The target is a calcineurin-like phosphoesterase domain-containing protein from Pleosporaceae.

Target sequence: MPLFTPQFQIVSDLHLETPLTTPQYTSFRLNFQANNLILLGDIGLVVNCRLFDFLRRTLEQNRGCRVFYILGNHEPYQTTYEQAHGLLRDFEQDAKEAFGGRFKFLCRDRYVVDKNITILCDGLGLAKTYSGASWFLDSYTM

Starting nanobody, numbered sequentially along its chain: QVQLVESGGGLVQAEGSLRLSCLVSGDISNMIYMGWYRQAPGKQREFVARIYSDGGTQYADSVRGRFTISKDNSKKTLYLQMGSLQPEDTAVYYCRLLSRGTYWGQGTQVTVSS

The predicted pose of the binder on its target:
């Protein structure tokens, strides 16, 4: 039976840049279990364009899914936080044309999923959600 | 240091064709995508086409079927083949690179006369 209730899957600390000799950006396969994916930091390095290939592939192969990205400590390695932030904002802006706005970069931001659910990011790399229903919290996966 | 230089603009009659080129100086090994944007007088800059590092492409609806984006990595050159040109395509065309940063060229004028 198709369910249209929002579900959330949280993934963090993938470190797709490791091992440095054979990074996992191309080979890693995420098992999608929800229609909203929260990438909660330390996914990969922004200086490696394969991170953005992973994001694009994720959005293209799961057209019903929204993807939220929150920076971790490792994304800015070999660059600055300002530059990492800028790249993710530019990718988000381009996602409006490319992916129907299904990619959101959250940094001290909020995103209204529906009338009952709002995602908040307070700048610590944590996603916070508001829910009018308890089922929202039961959708976490790690 | 990355620089983008557009060329190939000019004056063309309606239904004509032009090919724009964008030469990249510098390292492109971390390219996320390259693309073309355009800005007509008094309007905001708008997306035209983009090509990703793996060759995947996207087009604005207004140019789909008439324009073709391509790249030649050995020449570090991005192209835009524009066909069936209309006066509405008149604009300054800008090359964009999203890589380790965002880079823009200075633009090349395309003018389509009726």
């Amino acid at each position: 039976m198709p369910l249209f209730t929002p579900q959330f899957q949280i993934v963090s600390d993938l470190h797709l840049e490791t091992p440095l000799t054979t990074p996992q950006y191309t080979s890693f396969r995420l098992n999608f279990q929800a229609n909203n994916l929260i990438l909660l930091g330390d996914i990969g390095l922004v200086v490696n364009c394969r991170l953005f290939d992973f994001l694009r592939r994720t959005l293209e192969q799961n057209r019903g899914c929204r993807v939220f990205y929150i920076l971790g400590n490792h994304e800015p390695y070999q660059t600055t936080y300002e530059q990492a932030h800028g790249l993710l904002r530019d990718f988000e802006q381009d996602a409006k044309e490319a992916f129907g706005g299904r990619f959101k970069f959250l940094c001290r931001d909020r995103y209204v999923v529906d009338k009952n659910i709002t995602i908040l990011c307070d700048g610590l790399g944590l996603a916070k959600t508001y829910s009018g229903a308890s089922w929202f919290l039961d959708s976490y996966t790690m | 240091q990355v620089q983008l230089v557009e060329s190939g603009g000019g004056l063309v009659q309606a239904e004509g064709s032009l090919r724009l080129s964008c030469l990249v100086s510098g390292d492109i090994s971390n390219m996320i995508y390259m693309g073309w944007y355009r800005q007509a007088p008094g309007k905001q800059r708008e997306f035209v086409a983009r090509i990703y590092s793996d060759g995947g492409t996207q087009y604005a609806d207004s140019v789909r079927g008439r324009f073709t984006i391509s790249k030649d990595n050995s020449k570090k050159t991005l192209y835009l083949q524009m066909g069936s040109l209309q006066p509405e395509d008149t604009a300054v065309y800008y090359c964009r690179l999203l890589s380790r940063g965002t880079y823009w060229g200075q633009g090349t004028q395309v003018t389509v006369s009726s």

All structures and binding changes here are computed, not measured, and reflect how a structure prediction model rates each variant's interface.

Q: What happens when the nanobody takes N30→D in CDR1 and R100→P in CDR3?

A: Predicted binding is essentially unchanged. Binder N30 only grazes target V47, N48 and C49, and the aspartate keeps no steady contact. Proline gives up the hydrogen bond from binder R100 to the backbone of target Q78. The pose shifts, with binder Y33 leaving target D94 for C49 and F52, so new packing may offset the lost bonds. The starting design remains the running best.

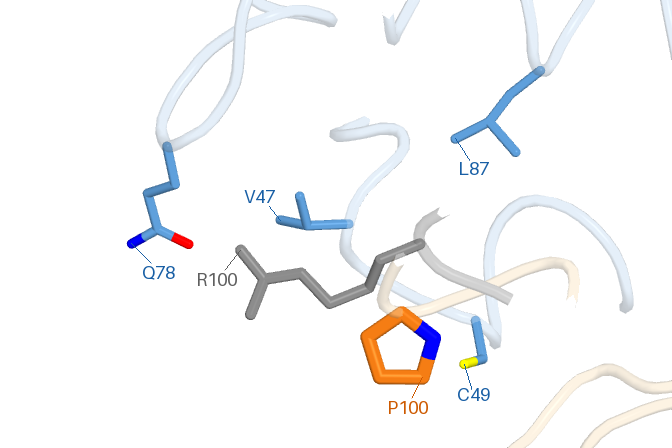
R100→P beside target V47, C49, Q78 and L87, with the old side chain in gray, the new one in orange and target residues in blue. The close-ups each come from a single predicted structure, whose polar contacts are dashed; the text counts only contacts that most of the models share.

Q: How does the binder fare with Y52→L in CDR2 and R100→E?

A: Predicted affinity decreases sharply. In the running best, binder Y52 lies against target R56, and binder R100 bonds to the backbone of target Q78. The variant has no reliable pose, so its contacts cannot explain the result. Leucine lacks the flat ring that suits an arginine neighbor, and glutamate reverses a charge, so either could be responsible.

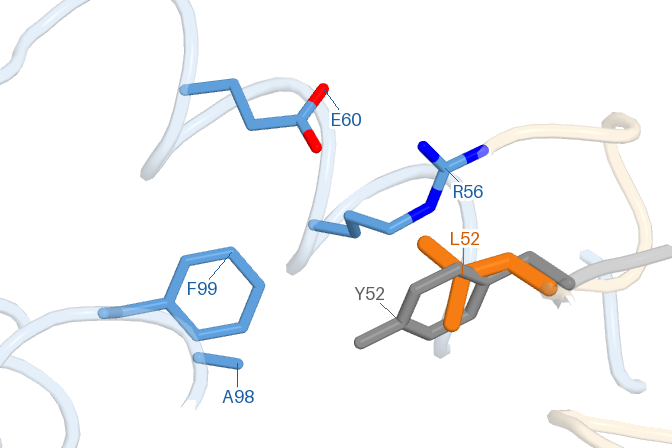
Y52→L laid onto the earlier pose, near target R56, E60, A98 and F99.

Q: What about N30→G together with R100→Q?

A: This variant is expected to be a much weaker binder, and it cannot be placed on the target with confidence. Glycine removes a side chain that brushes target V47, N48 and C49, and may loosen CDR1. Glutamine can still donate a hydrogen bond, but it is neutral and shorter than arginine, and might not reach target Q78.

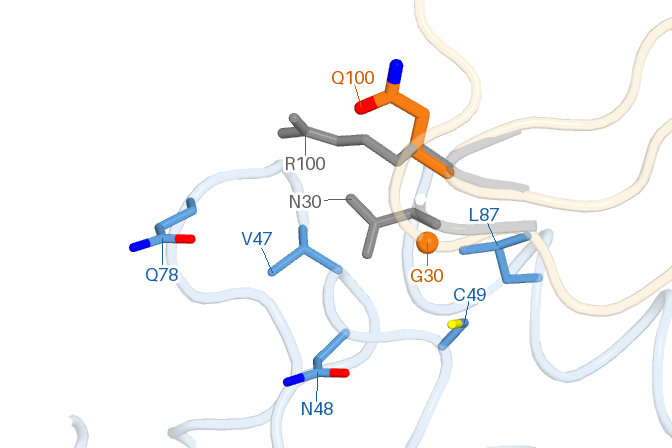
R100→Q and N30→G overlaid on the earlier pose, with target V47, N48, C49, Q78 and L87.

Q: What does pairing N30→A with Y52→I do?

A: The pair is predicted to destabilize the complex severely. Alanine drops the amide that sits lightly against target C49, while isoleucine puts a branched aliphatic group where a ring met target R56. Losing the ring is a plausible cause, but there is no trustworthy pose to check, and the replacements are not tested apart.

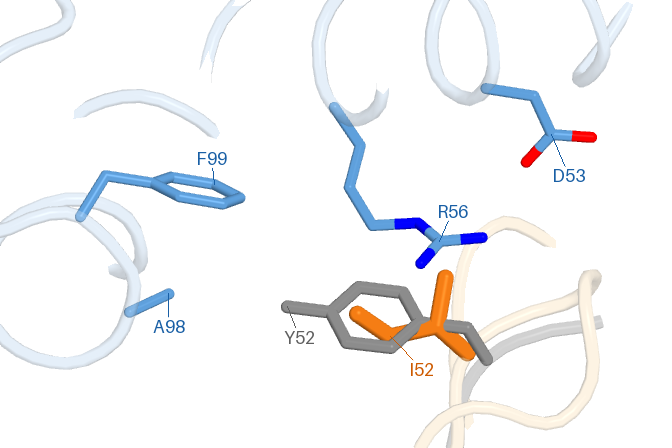
Y52→I placed on the earlier pose, among target D53, R56, A98 and F99.

Q: What comes of S29→D in CDR1 combined with Y52→W?

A: Predicted binding is improved, and both replacements are carried into a new running best. Tryptophan keeps the packing against target R56 and extends to target F91 and F99, while binder I32 gains contact with target L87. Binder R50 loses its salt bridge to target D94.

Binder position 29 goes from a faint touch on target C49 to no steady contact. The larger ring reaching a hydrophobic patch is therefore the likelier explanation, although the aspartate could act indirectly.

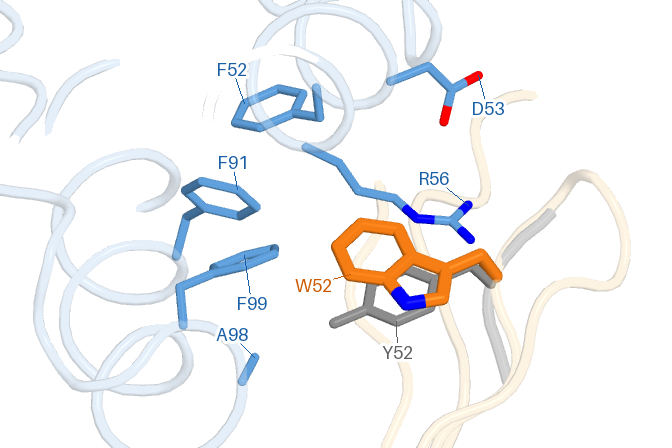
Y52→W with target F52, D53, R56, F91, A98 and F99.

Q: Suppose W52→Y comes with R96→Y in CDR3. What follows?

A: Predicted binding is greatly reduced, and no dependable pose emerges. The variant gives up the tryptophan that reaches target F91 and F99, along with the salt bridge from binder R96 to target D94. Since the starting design docks with tyrosine at 52, suspicion falls mainly on removing a positive charge that faces an acidic part of the target.

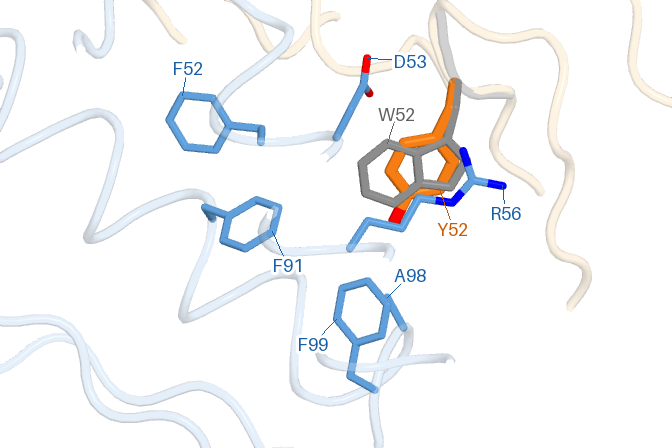
W52→Y laid onto the earlier pose, with target F52, D53, R56, F91, A98 and F99.

Q: And if W52→Y comes with I32→Y in CDR1?

A: Predicted affinity increases. Binder I32 packs against target C49, F52 and L87, whereas Y32 keeps C49 and F52 and trades L87 for R56 and F91. Binder Y52 packs only against target R56, so the new ring at 32 seems to take over part of the tryptophan's job.

Binder R50 also regains its salt bridge to target D94, and binder S53 and the M31 backbone form hydrogen bonds to target R50. This variant becomes the running best, differing from the start by S29→D and I32→Y.

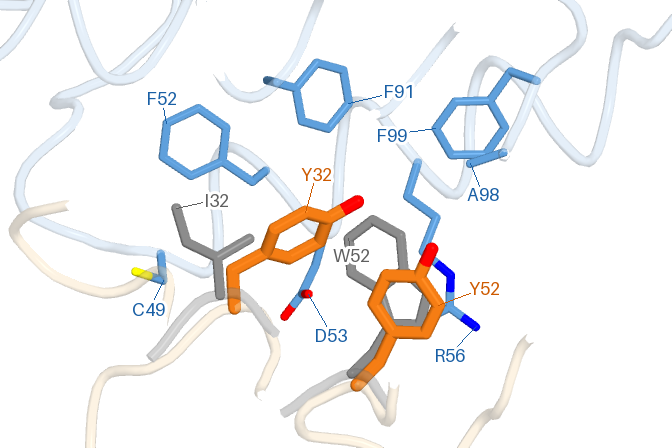
I32→Y and W52→Y beside target C49, F52, D53, R56, F91, A98 and F99.

Q: How do D54→S in CDR2 and R96→A affect the complex?

A: They are predicted to destabilize it greatly. Binder D54 forms a salt bridge with target R56, and binder R96 pairs with target D90 and D94. Small neutral side chains can do neither. The variant lacks a credible pose, but lost charge pairing is a reasonable inference, and it would fit the earlier result with R96→Y.

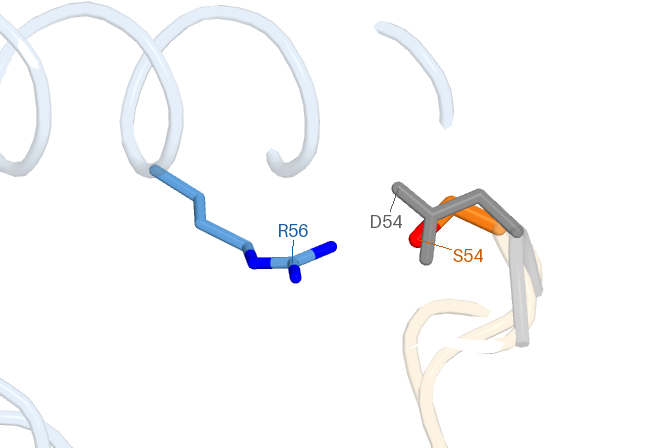
D54→S superimposed on the earlier pose, next to target R56.

Q: Where do M31→L in CDR1 and R100→A leave the design?

A: A far weaker binder is expected. The backbone hydrogen bond from binder M31 to target R50 disappears, and leucine merely skims target C49. Binder N30 also loses its hold on target C49, and binder Y32 leaves target R56. Binder position 100 makes only glancing contacts before and after, so a disturbed CDR1 may be the main cost, whichever replacement causes it.

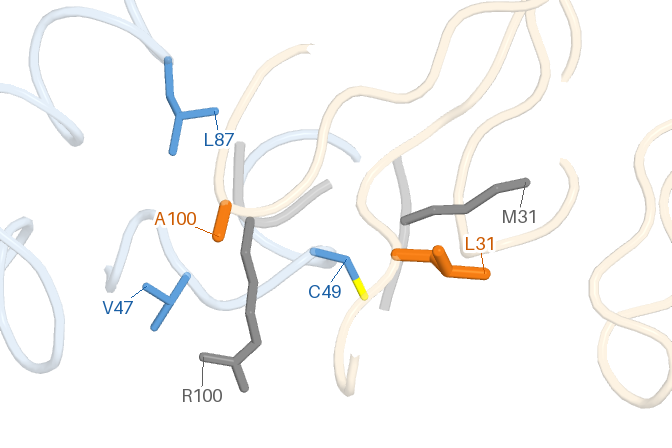
R100→A and M31→L with target V47, C49 and L87.

Q: What is the effect of Y32→V plus Y52→R?

A: Predicted affinity decreases steeply. The nanobody adopts a different pose, in which its V32 and R52 meet target Q83 and V32 also rests on target G86. The tyrosines had covered target C49, F52, R56 and F91. Valine is probably too small for that surface, and arginine at 52 would face the like charge of target R56 in the old pose.

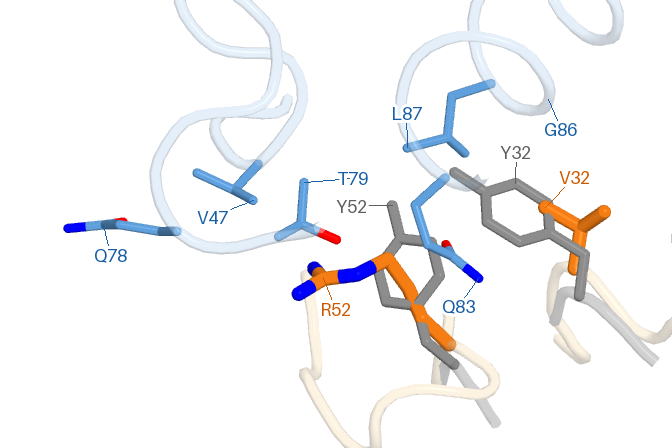
Y32→V and Y52→R, with the old binder laid onto the new pose, near target V47, Q78, T79, Q83, G86 and L87.

Q: How does Y52→L work out alongside S99→F in CDR3?

A: Predicted binding is strongly reduced, with no convincing placement on the target. Leucine again removes the ring beside target R56. Binder S99 only brushes target C49 and L87, and a phenylalanine there may be too bulky, though no new contacts are available to confirm either idea.

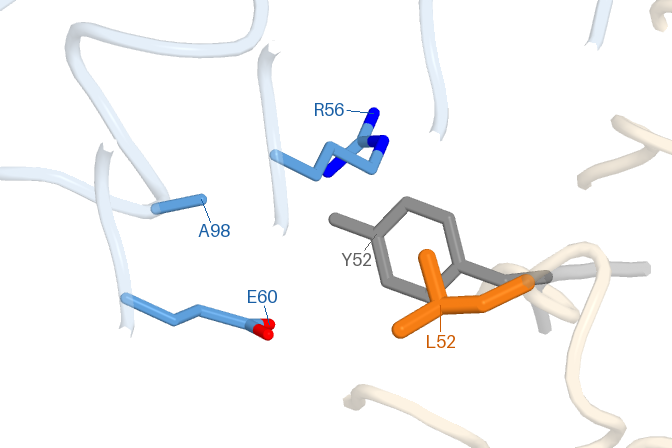
Y52→L near target R56, E60 and A98.

Q: What if the replacements are D29→Y and, in CDR3, L98→I?

A: The complex is predicted to be much less stable. Binder L98 nestles against target F52 and L87, but isoleucine hardly reaches L87. The isomers branch at different carbons, which suggests that shape matters here as well as hydrophobicity. Binder Y29 finds no steady partner. Elsewhere, binder N30 loses target C49, and binder D54 comes close to the like charge of target D53.

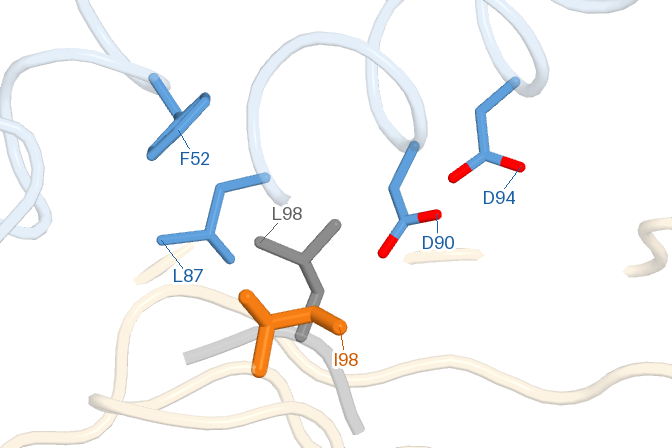
L98→I among target F52, L87, D90 and D94.

Q: What do the neighboring CDR2 replacements Y52→F and S53→R bring?

A: They bring a large decrease in predicted affinity. Phenylalanine still packs against target R56. Arginine gains a salt bridge to target D53, but it replaces serine's hydrogen bond to target R50 with a close approach between positive charges. That crowding may unsettle CDR1, where binder M31 loses its bond to target R50 and binder Y32 comes off target C49 and R56.

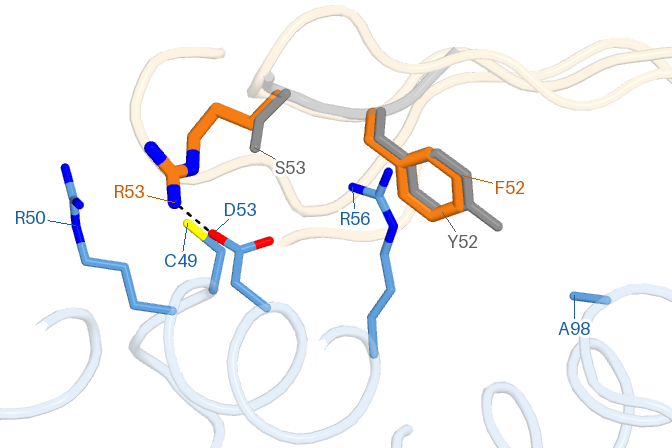
S53→R and Y52→F with target C49, R50, D53, R56 and A98.

Q: In CDR1, what results from Y32→A with Y33→W?

A: The variant is expected to bind far more weakly. Alanine keeps only target C49 from the tyrosine's broad footprint. As the pose shifts, binder W33 settles against target F52, L87 and F91, without the hydrogen bond that Y33 made to target D94. The new hydrophobic packing apparently cannot make up for these losses and for those at binder N30 and M31.

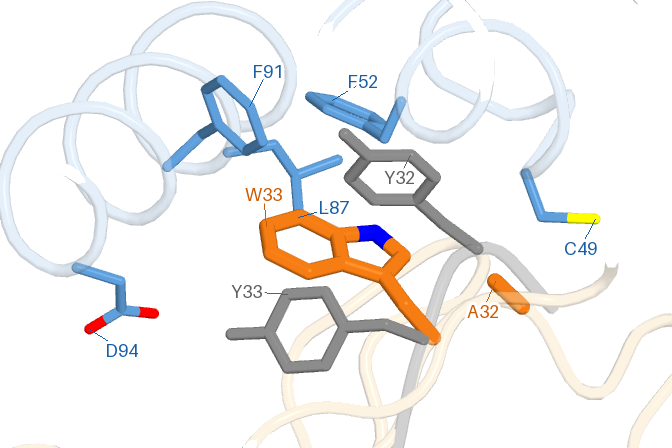
Y32→A and Y33→W, with the old binder laid onto the new pose, beside target C49, F52, L87, F91 and D94.

Q: How does the design respond to N30→S and, in CDR3, T102→S?

A: Predicted binding is heavily reduced. In the running best, binder N30 hydrogen bonds to the backbone of target V47 and C49, while the shorter serine just grazes C49. At binder position 102, serine preserves the hydrogen bond to target D90 but loses the packing, presumably for want of threonine's methyl group. Both trims may contribute.

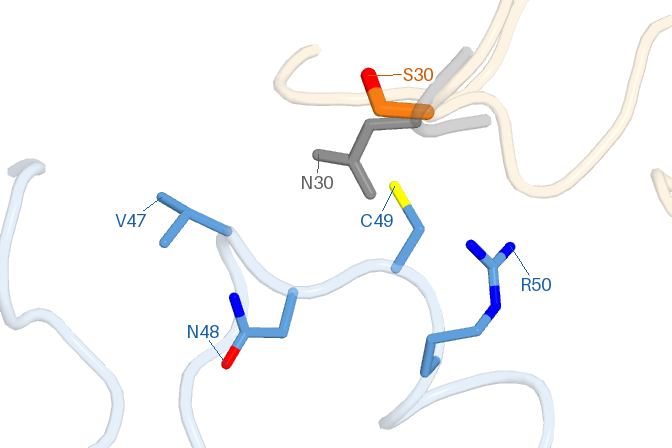
N30→S next to target V47, N48, C49 and R50.

Q: What happens with L98→A and S99→V, side by side in CDR3?

A: Together they are predicted to destabilize the complex substantially. Alanine loses leucine's packing against target F52 and scarcely meets L87, and valine adds only light contact with target V47 and L87. Binder N30 and M31 also lose their bonds to target C49 and R50, so an underfilled hydrophobic patch may change how the neighboring loop sits.

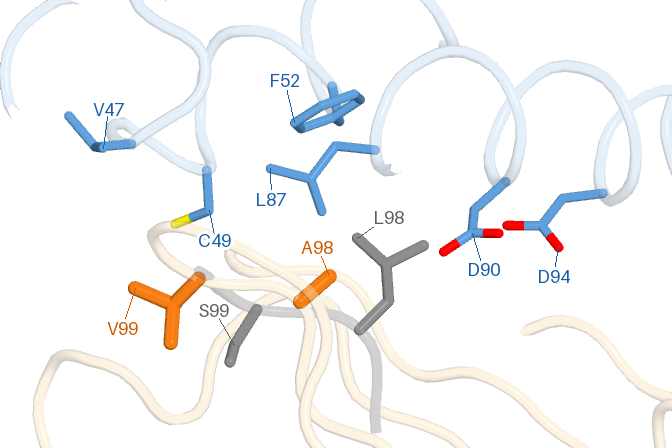
L98→A and S99→V with target V47, C49, F52, L87, D90 and D94.

Q: What about Y52→K combined with L98→F?

A: Predicted affinity decreases markedly, and the pose is too uncertain to read. Lysine would put a positive charge beside target R56, while phenylalanine may overfill the space that leucine occupies against target F52 and L87. Both explanations are inferred from the running best's contacts.

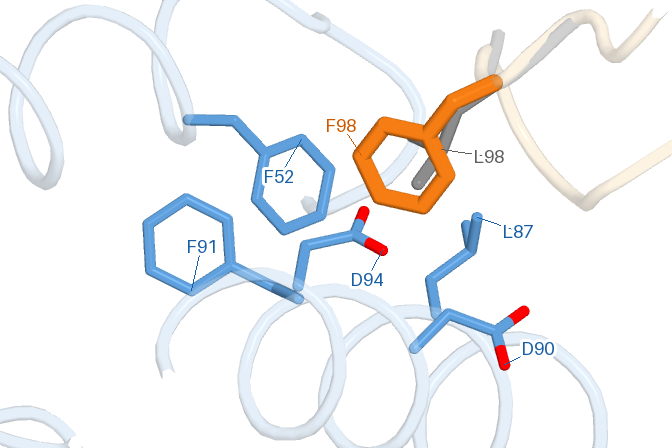
L98→F laid onto the earlier pose, among target F52, L87, D90, F91 and D94.

The best design overall carries S29→D and I32→Y. It is expected to be a much stronger binder than the starting nanobody, and its interface is predicted with moderate confidence.

Final sequence: QVQLVESGGGLVQAEGSLRLSCLVSGDIDNMYYMGWYRQAPGKQREFVARIYSDGGTQYADSVRGRFTISKDNSKKTLYLQMGSLQPEDTAVYYCRLLSRGTYWGQGTQVTVSS

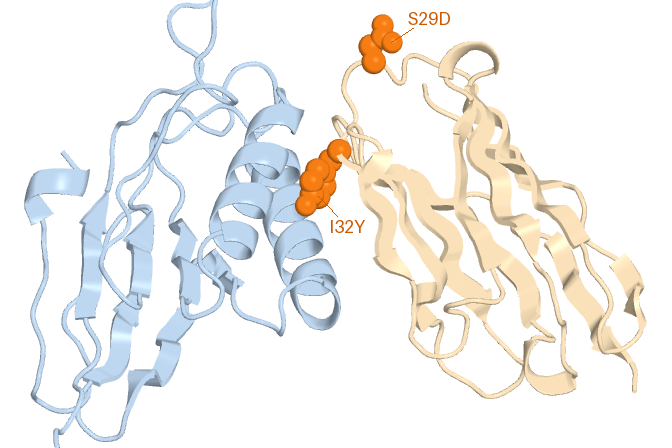
The whole final complex, with the target in pale blue, the binder in pale orange and the side chains from S29→D and I32→Y as orange spheres.

For this target, the predictions favor aromatic packing flanked by matched charges. Tyrosine at binder position 32 spans target C49, F52, R56 and F91, a tyrosine or tryptophan at binder 52 lies against target R56, and leucine at binder 98 fits target F52 and L87. Binder R50 and R96 supply positive charge to the acidic stretch of target D90, D94 and E97, while binder D54 pairs with target R56.

The predictions also favor keeping the surrounding hydrogen bonds: binder N30 to the target backbone at V47 and C49, binder S53 and the M31 backbone to target R50, binder Y33 and Y37 to target D94, and binder T102 to target D90. Binder D29 has no clear interface role.

They disfavor small side chains at binder 32, aliphatic or positive ones at 52, arginine at 53, a shortened residue at 30, loss of charge at 54 or 96, and a change of shape at 98. Because every variant makes its replacements in pairs, each of these preferences is an inference.